Biochemist: The target is the HTH marR-type domain-containing protein from Hoyosella.

Target sequence: MAHALVPAEIADHTTCLLLRLGQVTYKLTEDVLAPFGLRTRHYTVLKALAASGPDGQHALGTKLRIDPATMVSVVDDLESLSCAERNRDPRDRRRVLVSITDKGRDLIGRADSALTELNDTLLVELTGGQRGDLHEILNKLCSGETMPAAFDQLRG

Starting minibinder: PATYREAAEAVKDLAEEALRNPRISPEVKSLAALLAYNAQWVVDDPDEFGAEQSLLQAKMIVRRADPGGVRSIRRRVEELEREVRELKRRR

Modelled complex:
């Protein structure tokens, strides 16, 4: 009964499929994160801090490709939630480091579980082998040279 | 634009303007046609992500086109970029 997400007129273009799926999955991810008080950009920042430890706000934004104004807002929000904190770098007191708190680690652990459930639901029509292949292909595109360079050139 | 819908509408208008521009190559016109379709999706169901992705596609069109042929479009894309950035900062 439902119409296809991408009209047949443009469905031959892989990038149109990716764009539409990105739009849909973004909206659904935002819906899953909302009960935790998080936007996708908050989740992304917290995950990066959990994985790599404390980092300067600017350096973190550069790594995540998040503009400086948005980074200020995101870190302010995370401090308000007690999920991240700013502290002076003990090796260089002119530098401020952003770090995740224990509350932040607990929150993203629960958010990760919810996002895993979303992903399993959305991919139900794919076999386990197809899910693995899809993940590998998408990761190759994200980690290659062409897509990151093109994006950096555009946003500039 | 005062809203993400208005930003997407502006992007759609720019894509349609590019389609009518005789100085734009067939390759770039194909990209503009796809952008018009994609921007319409955002007009129909607006959000920050869709508006930003529409704007990035518009920037791609401007970068691939002959600079002399798209100068007014380039200026409007730059203006839209600033406006969308301001929308993102609202509370």
């Amino acid at each position: 009964m439902a119409h296809a997400l991408v009209p047949a007129e443009i469905a031959d273009h892989t990038t149109c499929l990716l764009l539409r799926l990105g739009q849909v999955t973004y909206k659904l991810t935002e819906d899953v994160l909302a009960p935790f008080g998080l936007r996708t950009r908050h989740y992304t920042v917290l995950k990066a801090l959990a994985a790599s430890g404390p980092d300067g706000q600017h350096a973190l934004g550069t790594k995540l490709r998040i503009d400086p104004a948005t980074m200020v807002s995101v870190v302010d929000d995370l401090e308000s939630l007690s999920c991240a904190e700013r502290n002076r770098d003990p090796r260089d007191r002119r530098r401020v480091l952003v770090s995740i708190t224990d509350k932040g680690r607990d929150l993203i652990g629960r958010a990760d579980s919810a996002l895993t459930e979303l992903n399993d639901t959305l991919l139900v029509e794919l076999t386990g082998g197809q899910r693995g292949d899809l993940h590998e292909i998408l990761n190759k595109l994200c980690s290659g040279e062409t897509m990151p360079a093109a994006f950096d050139q555009l946003r500039g | 634009p005062a809203t993400y819908r208005e930003a997407a509408e502006a992007v759609k208008d720019l894509a349609e303007e590019a389609l009518r521009n005789p100085r734009i190559s067939p390759e770039v016109k194909s990209l503009a046609a796809l952008l018009a379709y994609n921007a319409q999706w955002v007009v129909d169901d607006p959000d920050e992500f869709g508006a930003e992705q529409s704007l990035l596609q518009a920037k791609m069109i401007v970068r691939r086109a002959d600079p002399g042929g798209v100068r007014s479009i380039r200026r409007r894309v730059e203006e839209l970029e600033r406006e969308v950035r301001e929308l993102k900062r609202r509370r």

Structural biologist: All the structures here, and all the verdicts on whether binding rises, falls or holds, are computed rather than measured.

Biochemist: The first variant combines L34V and D47N. Binder L34 packs on target C16, while binder D47 lies against target K27 and forms a salt bridge with it. Would these substitutions make predicted binding worse or better?

Structural biologist: Much worse, and no reliable bound structure emerges. Valine shortens a hydrophobic contact and asparagine removes a negative charge, so either could be responsible. The starting design remains the parent sequence.

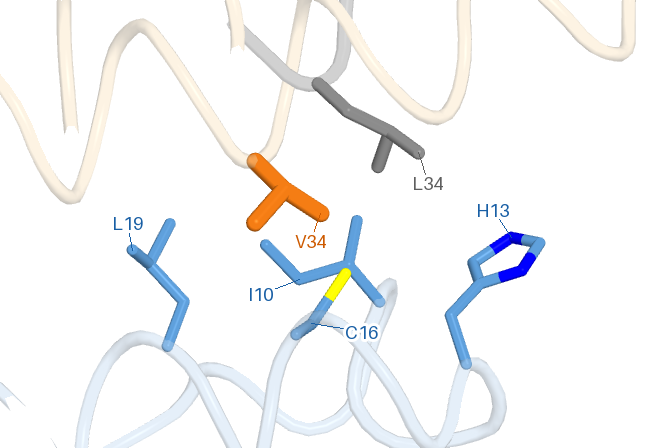
L34V beside target I10, H13, C16 and L19, with the old side chain gray, the new one orange and target residues blue. Only one of the repeated predictions is pictured each time, with dashes for its possible hydrogen bonds; a bond that most other predictions lack is treated as absent in the text.

Biochemist: Next are Y37R, D47E and E48H. Y37 rests on target I10, D47 pairs with target K27, and E48 forms salt bridges with target R39 and R41. Is predicted binding preserved, improved or reduced?

Structural biologist: Greatly reduced, with the binder's placement uncertain. Losing an acid beside the arginines and putting a charge against isoleucine both seem unfavorable, but the three effects can't be separated.

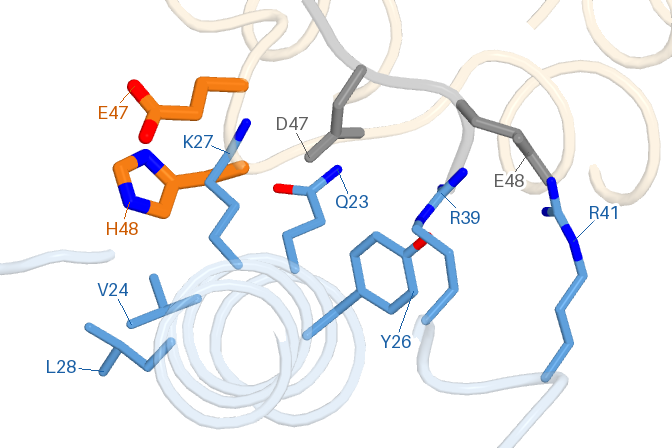
D47E and E48H, overlaid on the parent's pose, near target Y26, K27, R39 and R41.

Biochemist: Binder Q53 has no consistent partner, and E81 only grazes target R155. Is the variant with Q53E and E81N predicted to be the better binder?

Structural biologist: No, it is predicted to be worse, and the complex can't be modelled with confidence. Such sparse original contacts don't explain the loss.

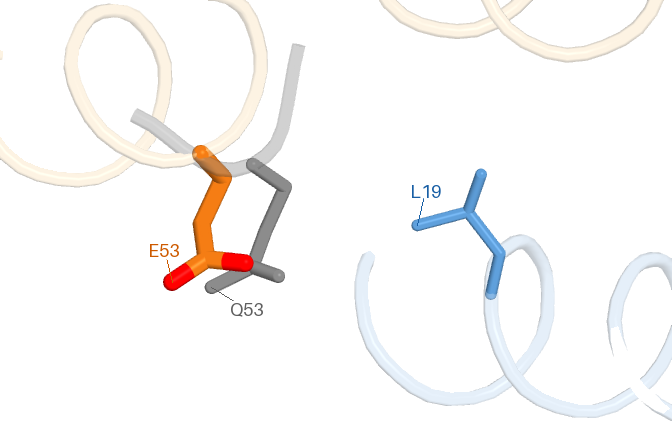
Q53E near target L19.

Biochemist: N38, in the binder's second helix, packs on target L19, and R91, at its C-terminus, makes no lasting contact. How do N38T and R91S look for binding?

Structural biologist: Promising: predicted binding improves, and this becomes the parent sequence. T38 still packs on L19, and S91 brushes target R39 and R41. Threonine's methyl group may suit the leucine, or removing a positive charge near the arginines may help.

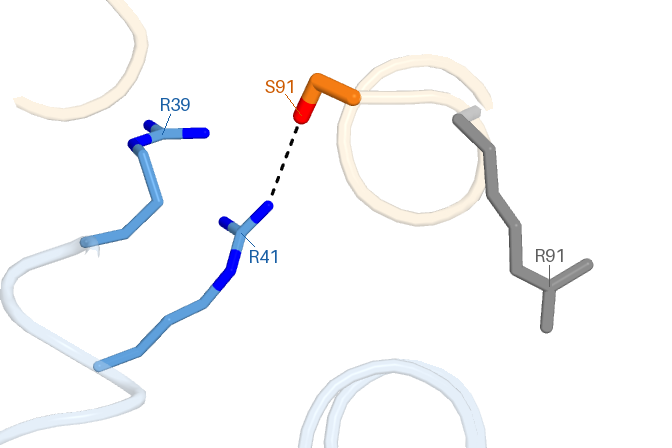
R91S near target R39 and R41, with the previous binder overlaid on the new pose.

Biochemist: F49, in the binder's third helix, sits against target G22, Q23 and Y26. Might the F49G variant be expected to bind more poorly?

Structural biologist: Yes, far poorer binding is expected, with no dependable pose. The ring probably fills the space over the target's glycine and beside its tyrosine. G49 would leave that space empty and might also loosen the binder's helix.

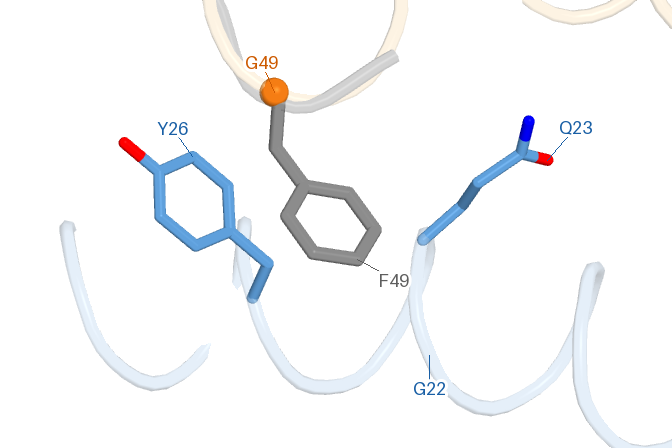
F49G beside target G22, Q23 and Y26.

Biochemist: Further along that helix, L56 packs on target F151 and L154, and R63 packs on target Q153 and hydrogen-bonds to its backbone. Would L56V with R63Y make modelled binding worse or better?

Structural biologist: Worse. V56 loses F151 and hardly reaches L154, while Y63 packs on L154 instead of engaging Q153. Valine may be too short for this hydrophobic patch, though the lost hydrogen bond could matter too.

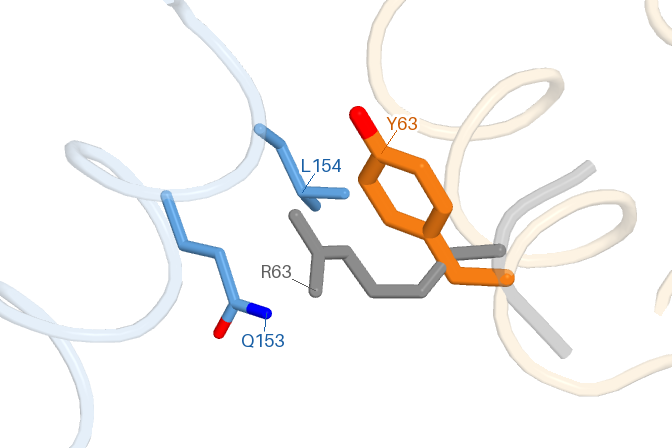
R63Y beside target Q153 and L154.

Biochemist: Binder K59 lies along target L154 and hydrogen-bonds to its backbone. Is predicted binding preserved, improved or reduced following K59W?

Structural biologist: Reduced. W59 still packs on L154, but the hydrogen bond disappears, as does binder R63's packing on target Q153. A flexible lysine can presumably offer both a hydrocarbon stem and a well-placed donor, which the rigid indole cannot match here.

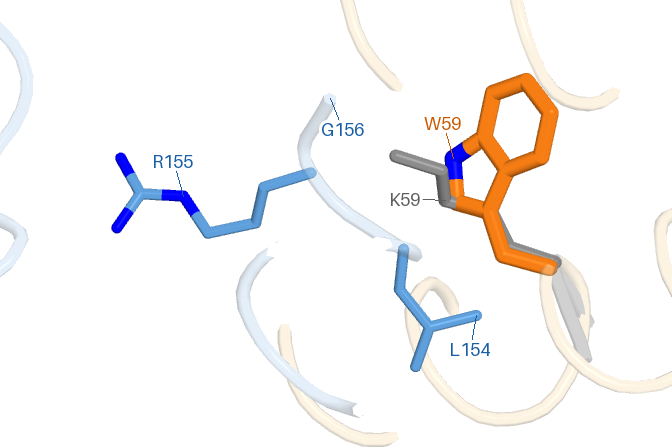
K59W beside target L154, R155 and G156.

Biochemist: Back to binder E48 and its salt bridges with target R39 and R41. Is the E48D variant predicted to be the better binder?

Structural biologist: Yes, it is predicted to be better. D48 keeps those salt bridges and adds a hydrogen bond to target Y26. The shorter side chain seems to place its carboxylate where the tyrosine and the arginines can all reach it. E48D joins N38T and R91S in the parent sequence.

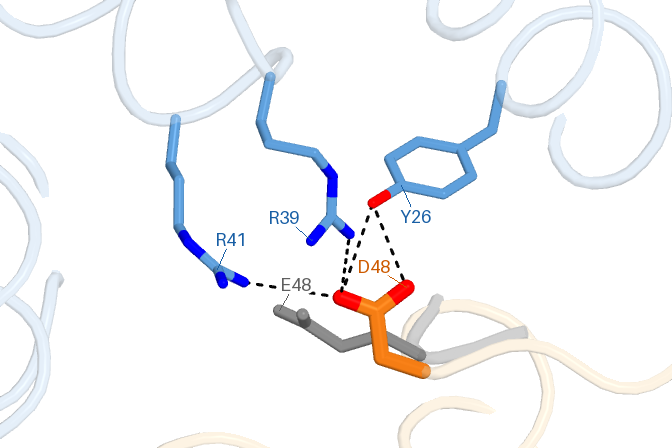
E48D with target Y26, R39 and R41.

Biochemist: Now K59L, R63V and S91Q together. K59 packs on and hydrogen-bonds to target L154, R63 leans on target Q153, and S91 skims target R39 and R41. How does that look for binding?

Structural biologist: Very poor; predicted binding falls sharply, and no convincing complex forms. Leucine, like tryptophan, can't reproduce lysine's hydrogen bond, and valine lacks arginine's reach, but no one substitution can be singled out.

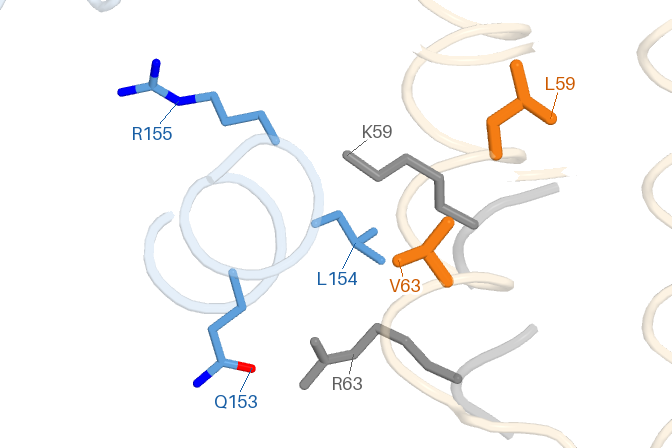
K59L and R63V, overlaid on the parent's pose, near target Q153, L154 and R155.

Biochemist: In the parent sequence, W41 of the second helix packs on target V6, I10, L19 and R20 and has a backbone hydrogen bond with target Q23. Might W41H be expected to bind more poorly?

Structural biologist: Yes, much poorer binding is expected. H41 packs on and hydrogen-bonds to R20 but gives up the other partners. Binder L34, Y37 and T38 pick up contacts, while binder D47 and D48 lose target Y26, and F49 loses target G22. Histidine is probably too small and polar to cover the hydrophobic surface.

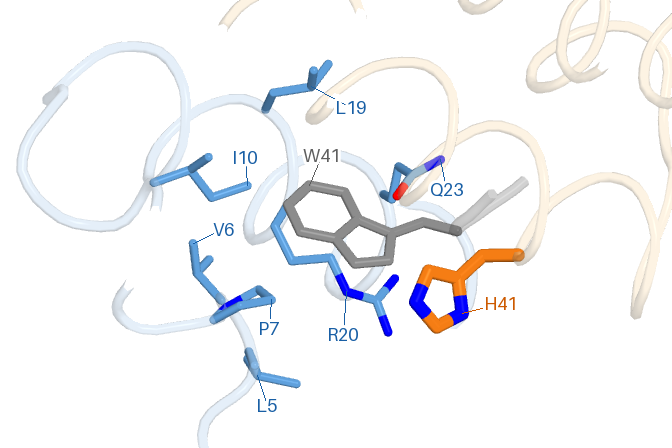
W41H among target V6, I10, L19, R20 and Q23.

Biochemist: Take Y37W with W41Y. Y37 rests on target P7 and I10, and W41 spans target V6, I10, L19, R20 and Q23. Would this pair make predicted binding worse or better?

Structural biologist: Much worse. W37 packs on target L5, V6, P7 and R20, but Y41, like histidine, is left packing on and hydrogen-bonding to R20. Binder K88 gains a hydrogen bond to target T70, yet D45 stops packing on target K27, and D47 and D48 again lose Y26. The resemblance to W41H suggests that a larger ring nearby can't replace W41, although Y37W may do harm of its own.

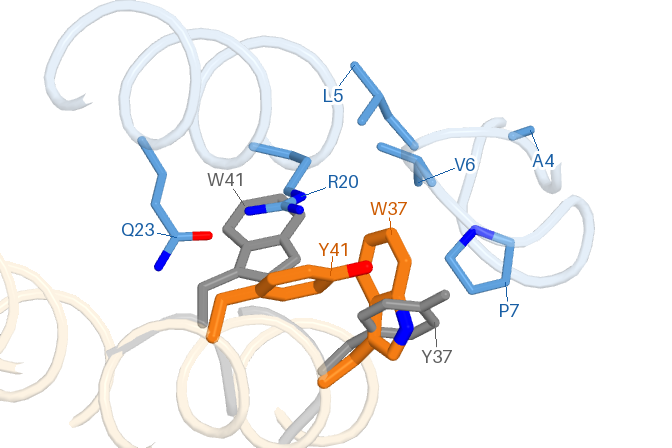
W41Y and Y37W near target L5, V6, P7 and R20, with the previous binder overlaid on the new pose.

Biochemist: D48 engages target Y26, R39 and R41, and its neighbor F49 covers target G22, Q23 and Y26. Is predicted binding preserved, improved or reduced following D48F and F49R?

Structural biologist: Severely reduced, with no trustworthy pose. Phenylalanine can't form salt bridges, and arginine brings positive charge to an already basic region. An aromatic ring at 48 apparently doesn't make up for losing the one at 49.

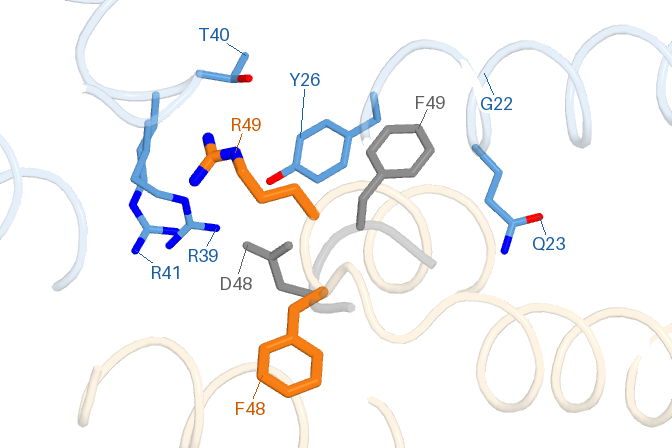
D48F and F49R, overlaid on the parent's pose, near target G22, Q23, Y26, R39 and R41.

Biochemist: And D48F with F49K, replacing the same acid at the target's arginines and the same ring beside its Y26? Is that variant predicted to be the better binder?

Structural biologist: No, it is predicted to be far worse, again without a settled position. Lysine probably has the same drawbacks as arginine, though both variants share D48F, so the effect of the positive charge isn't isolated.

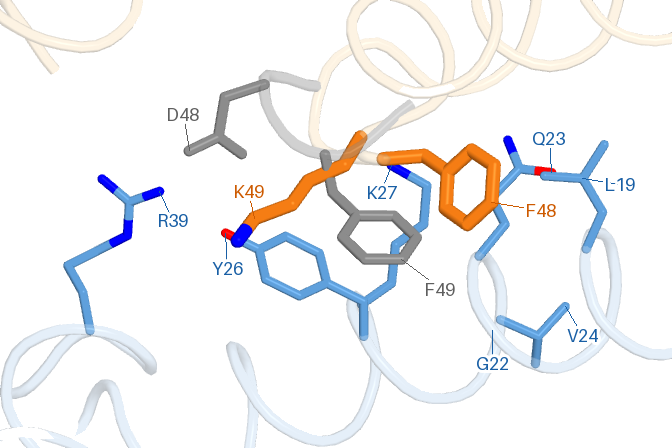
D48F and F49K, overlaid on the parent's pose, near target G22, Q23, Y26, K27 and R39.

Biochemist: D45, in the loop between the binder's second and third helices, meets target K27 through packing, a salt bridge and a backbone hydrogen bond. How does D45L look for binding?

Structural biologist: Very poor; modelled binding deteriorates steeply. L45 retains only the packing. Binder R63 regains its hydrogen bond to target Q153, but L34 loses target I10, D48 loses its bond to target Y26, and F49 loses target G22. The aspartate likely anchors this loop to the lysine and helps align the rest of the interface.

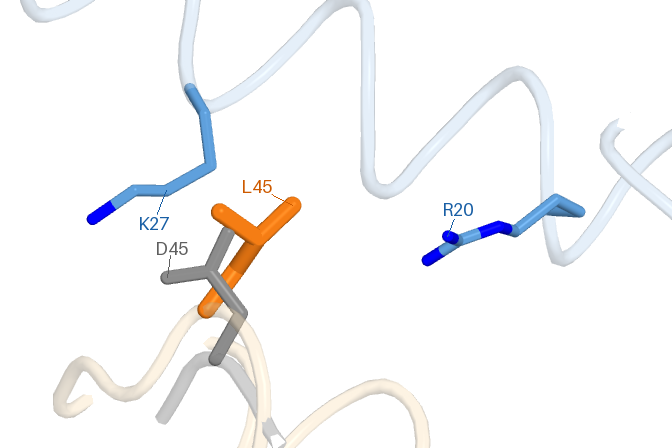
D45L near target R20 and K27.

Biochemist: Consider W41I with D48R. W41 covers the target's hydrophobic surface around V6, I10 and L19, and D48 holds target Y26, R39 and R41. Might this variant be expected to bind more poorly?

Structural biologist: Yes, far poorer binding is expected, and the docking is unreliable. Isoleucine is hydrophobic but lacks tryptophan's breadth, and R48 would probably repel the target's arginines. Either could account for it.

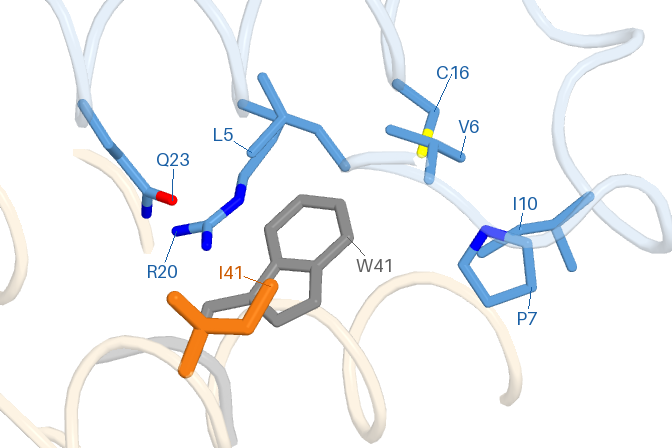
W41I among target V6, I10, C16, R20 and Q23.

Biochemist: Then L19K, Q53A and R89E. The binder's own L19, in its first helix, has no regular contact with the target. Q53 now packs on the target's L19, and R89, in the fourth helix, lightly touches target A69 and S73. Would these make predicted binding worse or better?

Structural biologist: Better, and all three are carried forward. K19 still has no stable partner, A53 just grazes target L19, E89 packs on target A69, and binder L34 gains packing on target H13. An acid at 89 might suit a target rich in basic residues here, but no new salt bridge appears, and these modest shifts don't clearly explain the gain.

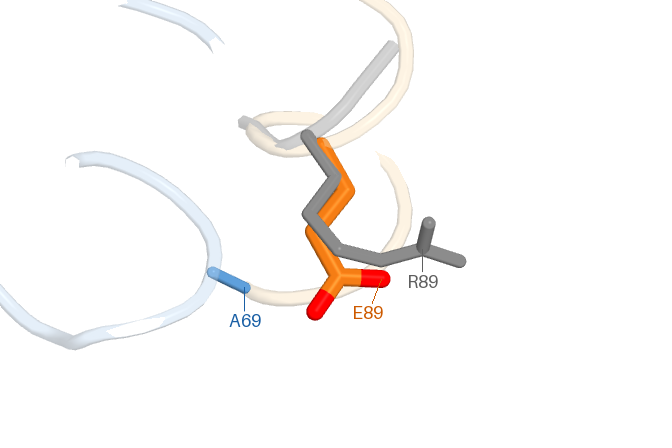
R89E beside target A69.

Biochemist: Which design comes out best overall?

Structural biologist: That last variant, carrying L19K, N38T, E48D, Q53A, R89E and R91S. It has a confidently modelled interface and is predicted to bind far better than the starting design. Only E48D is shown to help the prediction on its own.

Final sequence: PATYREAAEAVKDLAEEAKRNPRISPEVKSLAALLAYTAQWVVDDPDDFGAEASLLQAKMIVRRADPGGVRSIRRRVEELEREVRELKERS

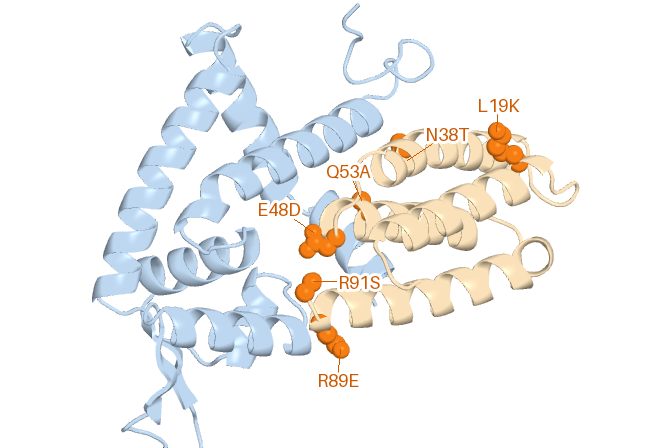
The final complex, with the target pale blue, the binder pale orange and side chains that differ from the start as orange spheres.

Biochemist: So what does this target want from a binder?

Structural biologist: The predictions favor broad aromatic anchors next to a cluster of acids. Binder position 41 wants tryptophan over target V6, I10, L19 and R20, supported by L34, Y37 and T38, and position 49 wants phenylalanine against target G22, Q23 and Y26. Binder D45 and D47 pair with target K27. At 48, aspartate is favored over glutamate, reaching target Y26 as well as R39 and R41.

Against the target's C-terminal F151, Q153 and L154, the models favor keeping hydrophobic L56 and M60 and the long side chains of K59 and R63, especially lysine's hydrogen bond. Binder K88 adds a salt bridge to target D67. The changes to avoid, going by the predictions, are shrinking the aromatic anchors, removing or reversing the charges of the acidic cluster, and trading K59 for a hydrophobic residue.